A tyrosine sits between a serine and a phenylalanine in one of the target's helices, offering an antibody both a ring to lean against and a hydroxyl to hydrogen bond with. The target is a putative PIN family toxin component of a toxin-antitoxin system from Cytophagales, possibly a single domain of it. All structures and changes in binding here are predicted, not measured.

Target sequence: MSKKPRIVIDPNLLASVLIGGRTRTHFYELLEVADQIDICYADELVAEVEALPRHSYFQQKGIDEAITHQFLTLFTSLSLKVFVTSKVKVGRDENDFYLLSLCRDARADYLLTGDPDLLILGGYGQTKILRFPEILELLPDILKTE

Starting antibody Fv: VH: QVQLKESGPGLVAPSQSLSITCTVSGFSFTGDSDNWVRQPPGKGLEWLGMIRHSGKTSYNSALKSRLSISKDNSKSQVFLKMNSLHTDDTARYYCARTFYDYDTYWGQGTTLTVSS VL: DIQMTQSPASLSASVGETVTITCRASGNIGDYVAWYQQKQGKSPQLLVYYAGDLADGVPSRFSGSGSGTQYSLKINSLQPEDFGSYYCQHNYTSTLTFGGGTKLEIK

Computed backbone of the complex, before any changes:
Amino acid sequence: MSKKPRIVIDPNLLASVLIGGRTRTHFYELLEVADQIDICYADELVAEVEALPRHSYFQQKGIDEAITHQFLTLFTSLSLKVFVTSKVKVGRDENDFYLLSLCRDARADYLLTGDPDLLILGGYGQTKILRFPEILELLPDILKTE
Amino acid sequence: QVQLKESGPGLVAPSQSLSITCTVSGFSFTGDSDNWVRQPPGKGLEWLGMIRHSGKTSYNSALKSRLSISKDNSKSQVFLKMNSLHTDDTARYYCARTFYDYDTYWGQGTTLTVSS
Amino acid sequence: DIQMTQSPASLSASVGETVTITCRASGNIGDYVAWYQQKQGKSPQLLVYYAGDLADGVPSRFSGSGSGTQYSLKINSLQPEDFGSYYCQHNYTSTLTFGGGTKLEIK
């Protein structure tokens, strides 16, 4: 009956993991239970993260294409690939919400994001939209639920 | 390296409209947002609004009825329009590009004086 | 919009002292707080994001802390170059707001 929760992570949080700080700590905490969850991704998400080293901020920090590729290799090895085919409309202003399409096609239980435009929705279908620390607070109860 | 430069009219009469252009050098990524912030003389910073890479906008609620932000990606320009100017709209106007939440590049600002 | 109430409005301190500036939000902002420094005649510069993460190149004498609705910026061992104004800002919602600012004068 109970299956592993399916989680989509906004690439802007993955960018923050590459940078460091508290978001990297949150990601390591999530990985402590990686065998009890399914992290889902799509080619569009990989492409966004692959583009980050072109930004001067990443270049200045020495986060180059090789480091990004290493991270993506690890990330994708721990994750389930999903092919995005759904088109999602959220009101009349939906243009770049492929994350919601990914959530639909992955049947995601959670979307982790810092984007206030996504967070204001609260949810999409069965997907709850949360900030990274919020899922960490809920994980003990989520993983207990059979 | 990202550089921003504001260009505006300098002096405008009350009740008229303001148009300021921000020219941004550098590639825009999905995580970039372009913000408008103003600072009246001797006072603090006031956020006016932003436009995301996608074109989605948000505005300071107190000023929303008078503000419009748009952009032209082909020219790397971001535009601020403000209607129905008052003398207390006199301020230095900045554009700023935020990369996600951990880096922000600011223009030098341009001064607007609203006076008859 | 979530309002940010910043205190004190002005502060004088000597080189080597430790100062703390506070910011209170009118609602929970989930640690999505940034701190900016603005030196006279210059554009603002980011010091701290996500309540406690230092921006690139910021000296470790700066630190941010807090949770919920109350946040602080602490400057240990003040240096002459720390003179200026400081602003908090939340980015928890799509409508950002700045605190009123704190003018820090070094004796």
């Amino acid at each position: 009956m109970s299956k592993k929760p399916r989680i989509v992570i906004d690439p802007n949080l993955l960018a923050s993991v590459l940078i460091g700080g508290r978001t990297r700590t949150h990601f390591y905490e999530l990985l402590e239970v990686a065998d009890q969850i399914d992290i889902c991704y799509a080619d569009e998400l990989v492409a966004e993260v692959e583009a980050l080293p072109r930004h001067s901020y990443f270049q200045q920090k020495g986060i180059d294409e090789a480091i990004t590729h290493q991270f993506l290799t690890l990330f994708t090895s721990l994750s389930l690939k999903v092919f995005v085919t759904s088109k999602v409309k959220v009101g009349r202003d939906e243009n770049d919400f492929y994350l919601l399409s990914l959530c639909r096609d992955a049947r995601a239980d959670y979307l982790l994001t810092g984007d206030p435009d996504l967070l204001i929705l609260g949810g999409y279908g069965q997907t709850k939209i949360l900030r990274f620390p919020e899922i960490l607070e809920l994980l003990p109860d989520i993983l207990k639920t059979e | 390296q990202v550089q921003l430069k504001e260009s505006g009219p300098g002096l405008v009469a009350p009740s008229q409209s303001l148009s300021i252009t921000c020219t941004v050098s550098g590639f825009s990524f999905t995580g970039d947002s372009d913000n408008w912030v103003r600072q009246p003389p001797g006072k603090g910073l006031e956020w006016l609004g932003m436009i995301r890479h996608s074109g989605k906008t948000s505005y300071n609620s107190a000023l929303k009825s008078r503000l419009s932000i748009s952009k032209d990606n082909s020219k790397s320009q971001v535009f601020l329009k403000m209607n129905s100017l008052h003398t207390d709209d006199t301020a230095r106007y900045y554009c700023a590009r935020t990369f996600y939440d951990y880096d922000t590049y600011w223009g030098q600002g341009t001064t607007l004086t609203v006076s008859s | 919009d979530i309002q940010m109430t910043q205190s004190p409005a002005s502060l004088s301190a000597s080189v080597g002292e430790t100062v703390t500036i506070t910011c209170r939000a009118s609602g929970n902002i989930g640690d999505y707080v940034a701190w900016y420094q603005q030196k006279q005649g210059k554009s603002p510069q980011l010091l701290v994001y996500y309540a406690g993460d230092l921006a690139d190149g910021v000296p470790s004498r700066f630190s941010g802390s807090g949770s919920g609705t109350q946040y602080s910026l602490k400057i240990n061992s003040l240096q002459p170059e720390d003179f200026g104004s400081y602003y908090c800002q939340h980015n928890y919602t799509s409508t950002l707001t700045f605190g009123g600012g704190t003018k820090l004068e070094i004796k």

Binder residues carry HC or LC, for heavy or light chain, and are numbered sequentially along each chain. Residues without a prefix, such as that tyrosine, Tyr57, belong to the target. Each candidate is built on the baseline, the best design so far, and compared with it.

The first candidate changes HC arginine 52 to histidine, HC serine 54 to tyrosine and HC aspartate 103 to lysine. Of the two designs, the baseline is by far the better predicted binder. The candidate has no reliable placement, so its contacts cannot be read. In the baseline, HC Arg52 forms salt bridges with Asp115 and Asp117, HC Ser54 grazes Asn95, and HC Asp103 rests on Tyr57. A shorter, mostly neutral histidine would probably serve that acidic pair poorly.

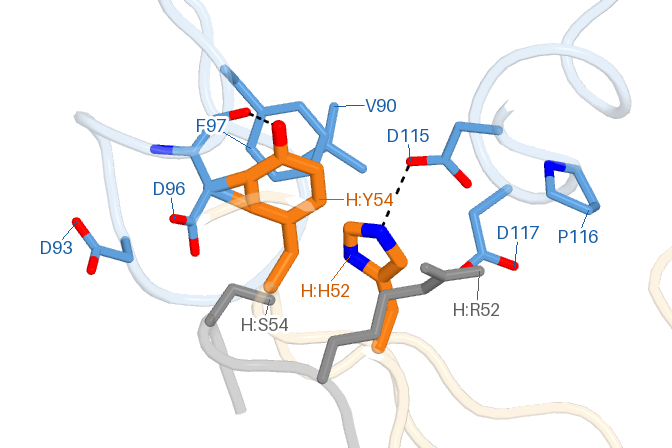
HC serine 54 to tyrosine and HC arginine 52 to histidine near Asp93, Asp115 and Asp117, with old side chains gray, new ones orange and target residues blue. Each close-up shows one of several predicted models, with close polar atoms joined by dashes; a bond that most other predictions lack is treated as absent in the text.

Changing HC serine 54 to threonine and LC tyrosine 50 to lysine presumably makes the binder inferior to the baseline. LC Tyr50 lies against Arg22 and His26 and hydrogen bonds with both, whereas the lysine makes only a hydrogen bond to Thr23. Trading a ring for a positive charge beside an arginine is a plausible cost. HC Thr54 finds no steady partner, and a new hydrogen bond from HC Asp103 to Tyr57 does not compensate.

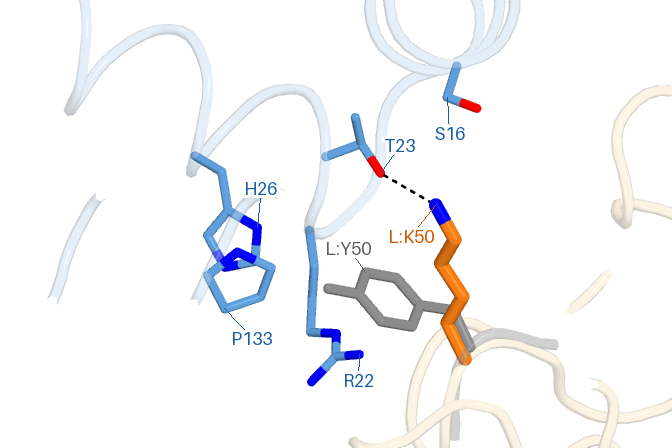
LC tyrosine 50 to lysine, with Arg22, Thr23 and His26.

With HC tyrosine 102 to methionine and HC aspartate 103 to asparagine, predicted binding is about equal to the baseline's. HC Tyr102 covers Ser16, Ile19 and Tyr57, while the methionine holds no lasting contact. The asparagine rests on Tyr57 as the similarly shaped aspartate does. The ring at HC 102 seems dispensable, but the baseline stays.

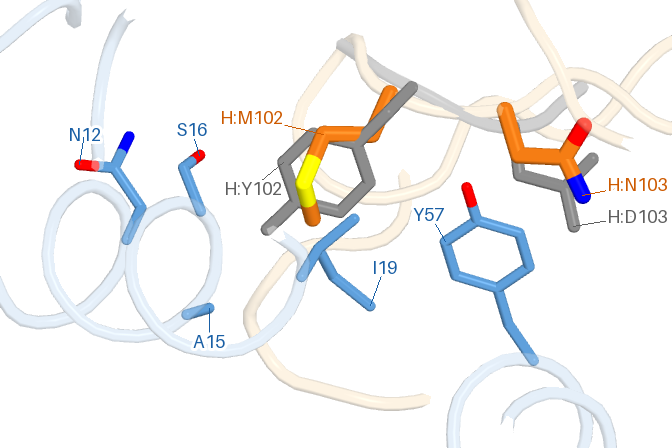
HC tyrosine 102 to methionine and HC aspartate 103 to asparagine, with Ser16, Ile19 and Tyr57.

Next come HC tyrosine 100 to arginine and LC serine 94 to tyrosine. Modelled binding strongly favors the baseline. HC Tyr100 nestles against Asn12, Ala15 and Leu52, a largely nonpolar patch that probably suits a charge badly, and the arginine only brushes Asn12. LC Tyr94 gives up the serine's hydrogen bond to Asp117 for contacts with Pro116 and Ile120. The antibody also shifts, gaining hydrogen bonds to Asp117 and Tyr57 but pulling HC Phe29 off Ala51 and His55, and HC Thr30 off Glu48.

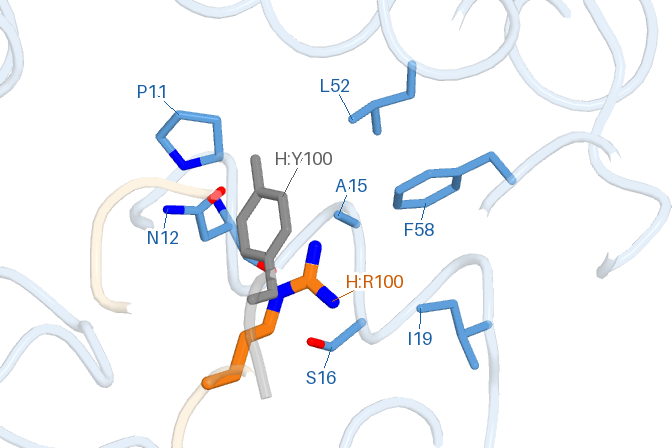
HC tyrosine 100 to arginine, with Asn12, Ala15 and Leu52.

Together, HC lysine 56 to asparagine, LC glycine 30 to tyrosine and LC aspartate 31 to glutamate are expected to make the binder superior to the baseline. HC Asn56 adds a hydrogen bond to Asp117, which the lysine merely touches. LC Tyr30 puts a ring where there was no side chain, lying along Pro133, Glu134 and Glu137 and hydrogen bonding with Glu137. LC Glu31 keeps the salt bridge to Arg22.

The pose moves, bringing HC Phe27 onto Ser56 and Tyr57 and HC Phe29 onto Phe58, while contacts with Ala51, Glu48 and Asp115 lapse. Credit cannot be divided among the substitutions, and all three enter the new baseline.

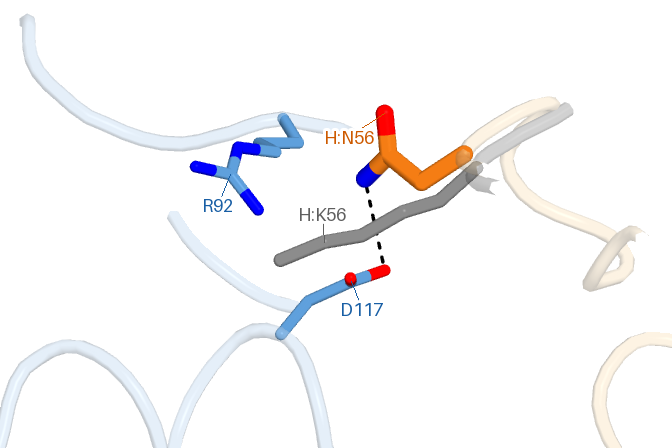
HC lysine 56 to asparagine, with Arg92 and Asp117, the old binder laid onto the new pose.

For HC arginine 52 to asparagine with HC tyrosine 100 to isoleucine, predicted binding is weaker than the baseline's. The asparagine hydrogen bonds with Asp117 but lacks the arginine's salt bridge and its contact with Pro116. HC Tyr100 now spans Asn12, Ala15, Tyr57 and Phe58. The smaller isoleucine keeps only Asn12, adding a backbone hydrogen bond to Ser16. HC Phe27 also leaves Ser56 and Tyr57, and new contacts from HC Asp101 apparently do not make up the difference.

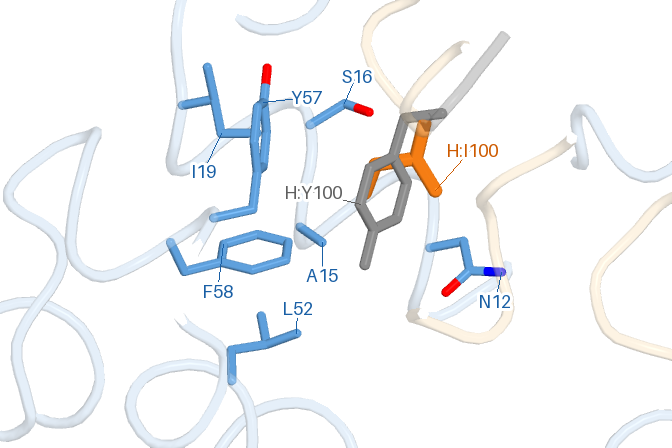
HC tyrosine 100 to isoleucine, with Asn12, Ala15, Tyr57 and Phe58.

Another candidate pairs HC arginine 52 to lysine with LC tyrosine 92 to tryptophan. The baseline is much the better binder in the prediction, and the candidate's position is uncertain. LC Tyr92 lies against Arg131 and Glu134, hydrogen bonding to the former through its backbone and also to the latter. Tryptophan is bulkier and has no hydroxyl, while lysine lacks arginine's broad bonding group for Asp117. Either difference could matter.

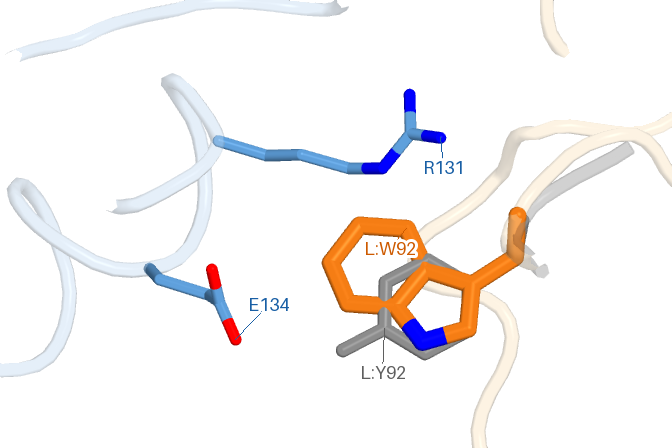
LC tyrosine 92 to tryptophan, with Arg131 and Glu134.

Changing HC asparagine 56 to aspartate and LC asparagine 28 to aspartate presumably leaves binding on par with the baseline, which is retained. HC Asp56 gains a salt bridge to Arg92 but puts a negative charge beside Asp117, its former hydrogen bond partner. LC Asp28 likewise brings like charge near Glu137, which the asparagine hardly touches. HC Tyr100 loses much of its packing, while LC Asn91 gains a backbone hydrogen bond to Arg131. Gains and losses seem to cancel.

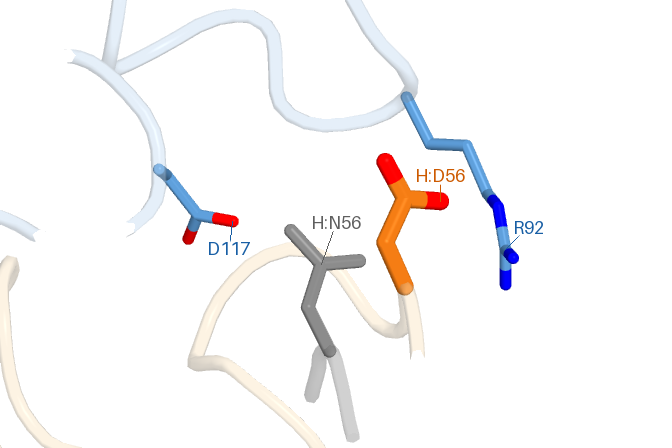
HC asparagine 56 to aspartate, with Arg92 and Asp117.

With HC phenylalanine 29 to histidine and HC arginine 52 to asparagine, computed binding falls below the baseline's. The histidine keeps the phenylalanine's contacts with His55 and Phe58, though with a more polar ring. HC Asn52 again reduces a salt bridge with Asp117 to a hydrogen bond and loses Pro116. That recurring loss is the likelier cause, although it is not tested alone.

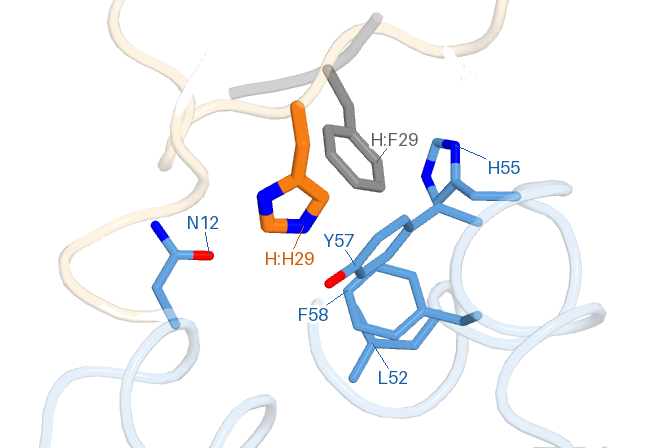
HC phenylalanine 29 to histidine, with His55 and Phe58.

Then come HC tyrosine 100 to serine and LC aspartate 53 to valine. Between this candidate and the baseline, the prediction heavily favors the baseline. No dependable pose emerges. Serine is probably too small to cover the surface from Asn12 to Phe58. LC Asp53 sits against Gly21 and Arg22 and hydrogen bonds with the Arg22 backbone, which a valine side chain cannot do.

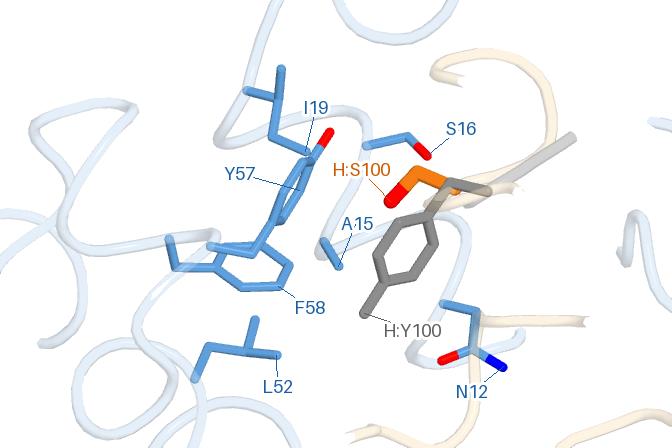
HC tyrosine 100 to serine, with Asn12, Ala15, Tyr57 and Phe58.

Combining HC serine 54 to asparagine, HC threonine 98 to isoleucine and HC tyrosine 100 to phenylalanine is expected to make the binder far inferior to the baseline. HC Asn54 keeps the serine's hydrogen bond to Asp117 and adds one to Asp93. HC Phe100, however, only skims Asn12 and Ser16, so the tyrosine's packing is gone. Neither residue at HC 98 steadily touches the target, so any effect there is presumably indirect.

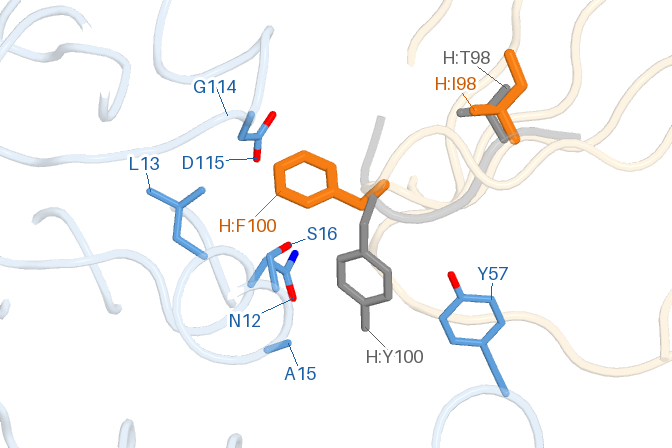
HC tyrosine 100 to phenylalanine and HC threonine 98 to isoleucine, with Asn12, Ala15, Ser16 and Tyr57.

For LC asparagine 91 to aspartate with LC tyrosine 92 to leucine, predicted binding is much weaker than the baseline's. LC 91 makes only glancing contact with Arg131 either way. The leucine still leans on Arg131, but the tyrosine's two hydrogen bonds and its contact with Glu134 disappear. This suggests that the charged pair needs more than nonpolar bulk.

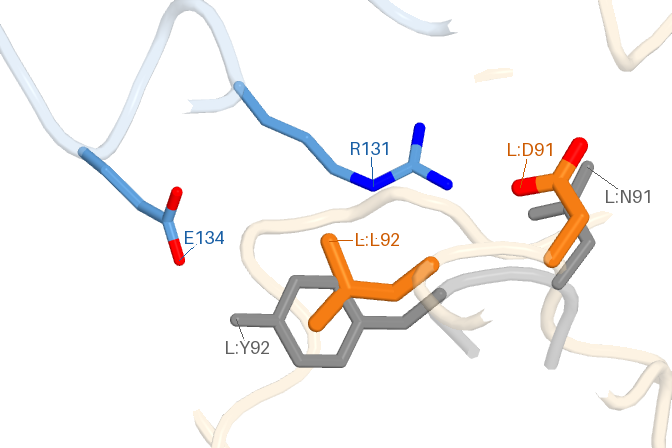
LC tyrosine 92 to leucine and LC asparagine 91 to aspartate, with Arg131 and Glu134.

The next candidate changes HC aspartate 103 to isoleucine and LC glutamate 31 to proline. The baseline is the better modelled binder by a wide margin, and the candidate cannot be placed with confidence. Two salt bridge partners are removed at once: HC Asp103 now pairs with Lys61 as well as hydrogen bonding to Tyr57, and LC Glu31 pairs with Arg22. Proline may also distort its loop.

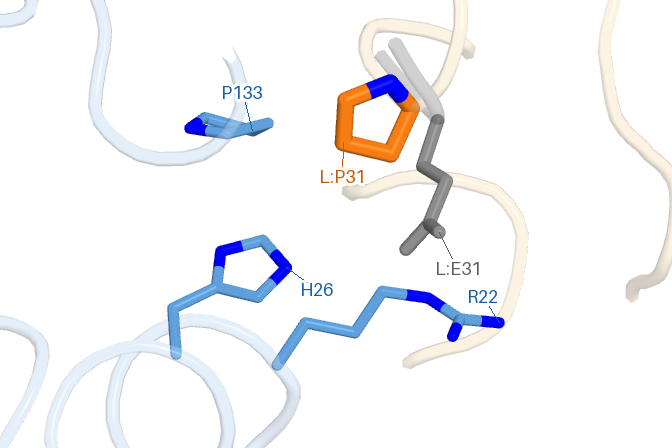
LC glutamate 31 to proline, with Arg22, His26 and Pro133.

Changing HC phenylalanine 29 to leucine, HC serine 54 to asparagine and HC tyrosine 100 to phenylalanine presumably leaves the binder inferior to the baseline. The leucine keeps His55 and exchanges Phe58 for Tyr57, and HC Asn54 preserves the bond to Asp117. This time HC Phe100 keeps all the tyrosine's partners, so losing the hydroxyl need not dislodge the ring. LC Tyr50 loses Thr23 and His26, but the contacts at the substituted positions do not explain the decline.

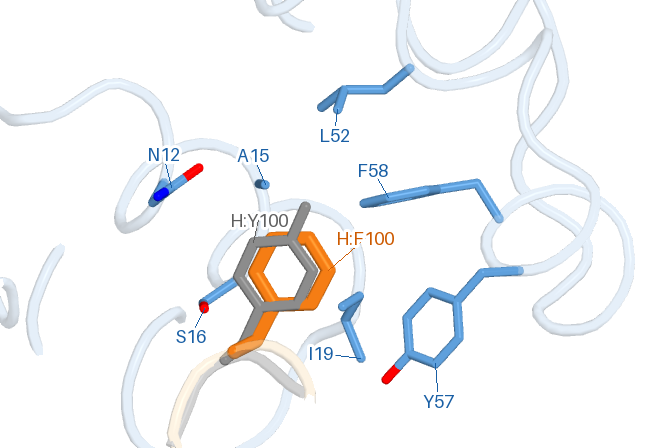
HC tyrosine 100 to phenylalanine, with Asn12, Ala15, Tyr57 and Phe58.

With HC phenylalanine 29 to leucine and HC aspartate 101 to glutamate, predicted binding is stronger than the baseline's. The leucine again settles on His55 and Tyr57. HC Asp101 scarcely reaches Gly114, whereas glutamate, one carbon longer, rests against it and forms a salt bridge with Arg131. The added reach is a plausible explanation, though the leucine may contribute. Both substitutions join the baseline.

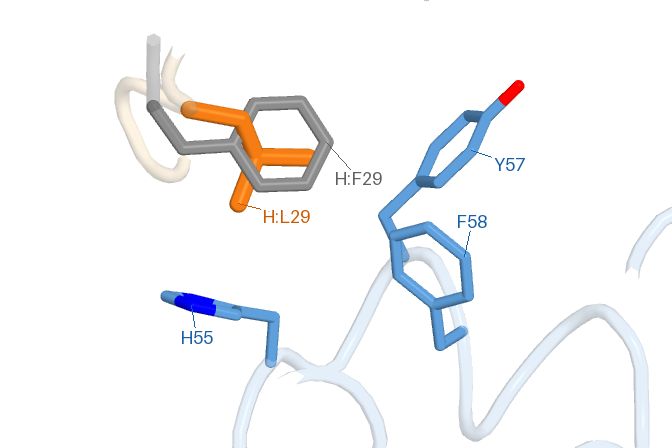
HC phenylalanine 29 to leucine, with His55, Tyr57 and Phe58.

Next are HC glycine 31 to aspartate and LC serine 94 to alanine. Of the two designs, the better predicted binder is the candidate. The aspartate supplies a side chain to press against Asn12, which the glycine only grazes. LC 94 remains at the fringe of Pro116, and LC Asn91 gains a backbone hydrogen bond to Arg131. These small changes explain the gain only in part. Both substitutions are kept.

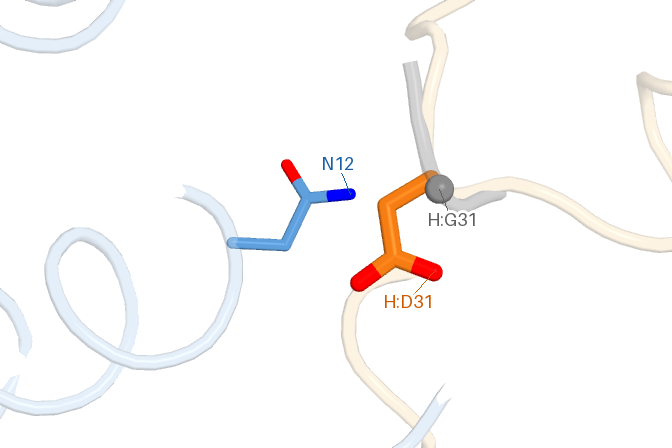
HC glycine 31 to aspartate, with Asn12.

This design is the best overall, with a confidently modelled interface and far better predicted binding than the start. It carries HC Leu29, HC Asp31, HC Asn56, HC Glu101, LC Tyr30, LC Glu31 and LC Ala94.

Final Fv: VH: QVQLKESGPGLVAPSQSLSITCTVSGFSLTDDSDNWVRQPPGKGLEWLGMIRHSGNTSYNSALKSRLSISKDNSKSQVFLKMNSLHTDDTARYYCARTFYEYDTYWGQGTTLTVSS VL: DIQMTQSPASLSASVGETVTITCRASGNIYEYVAWYQQKQGKSPQLLVYYAGDLADGVPSRFSGSGSGTQYSLKINSLQPEDFGSYYCQHNYTATLTFGGGTKLEIK

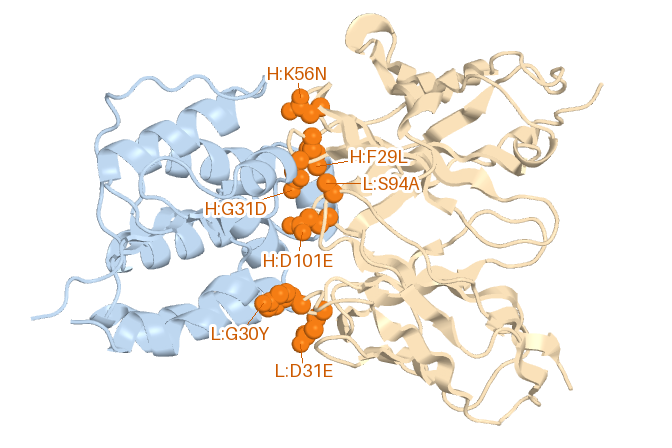
The whole final complex, with the target pale blue, the binder pale orange and side chains that differ from the start as orange spheres.

The predictions favor a binder that sets rings against the target's helices and complements the charges around them. Tyrosine at HC 100 covers Asn12, Ala15, Ile19, Tyr57 and Phe58, with HC Phe27, HC Leu29 and HC Phe99 also gathered on Tyr57. Tyrosines at LC 30 and LC 92 combine packing with hydrogen bonds along the stretch from Arg131 to Glu137, and LC Tyr50 lies on Arg22. Asp117 is served by arginine at HC 52 and by small, neutral hydrogen bond donors at HC 54 and HC 56. Acidic side chains suit the basic residues: LC Glu31 for Arg22, HC Glu101 for Arg131, and HC Asp103 and LC Asp56 for Lys61.

The predictions disfavor replacing HC Arg52, HC Tyr100 or LC Tyr92, even conservatively, and putting nonpolar residues in place of the acids facing Arg22 and Lys61. Adding acids beside Asp117 and Glu137 brings no computed gain. Because every candidate carries several substitutions, these preferences are inferences from combinations.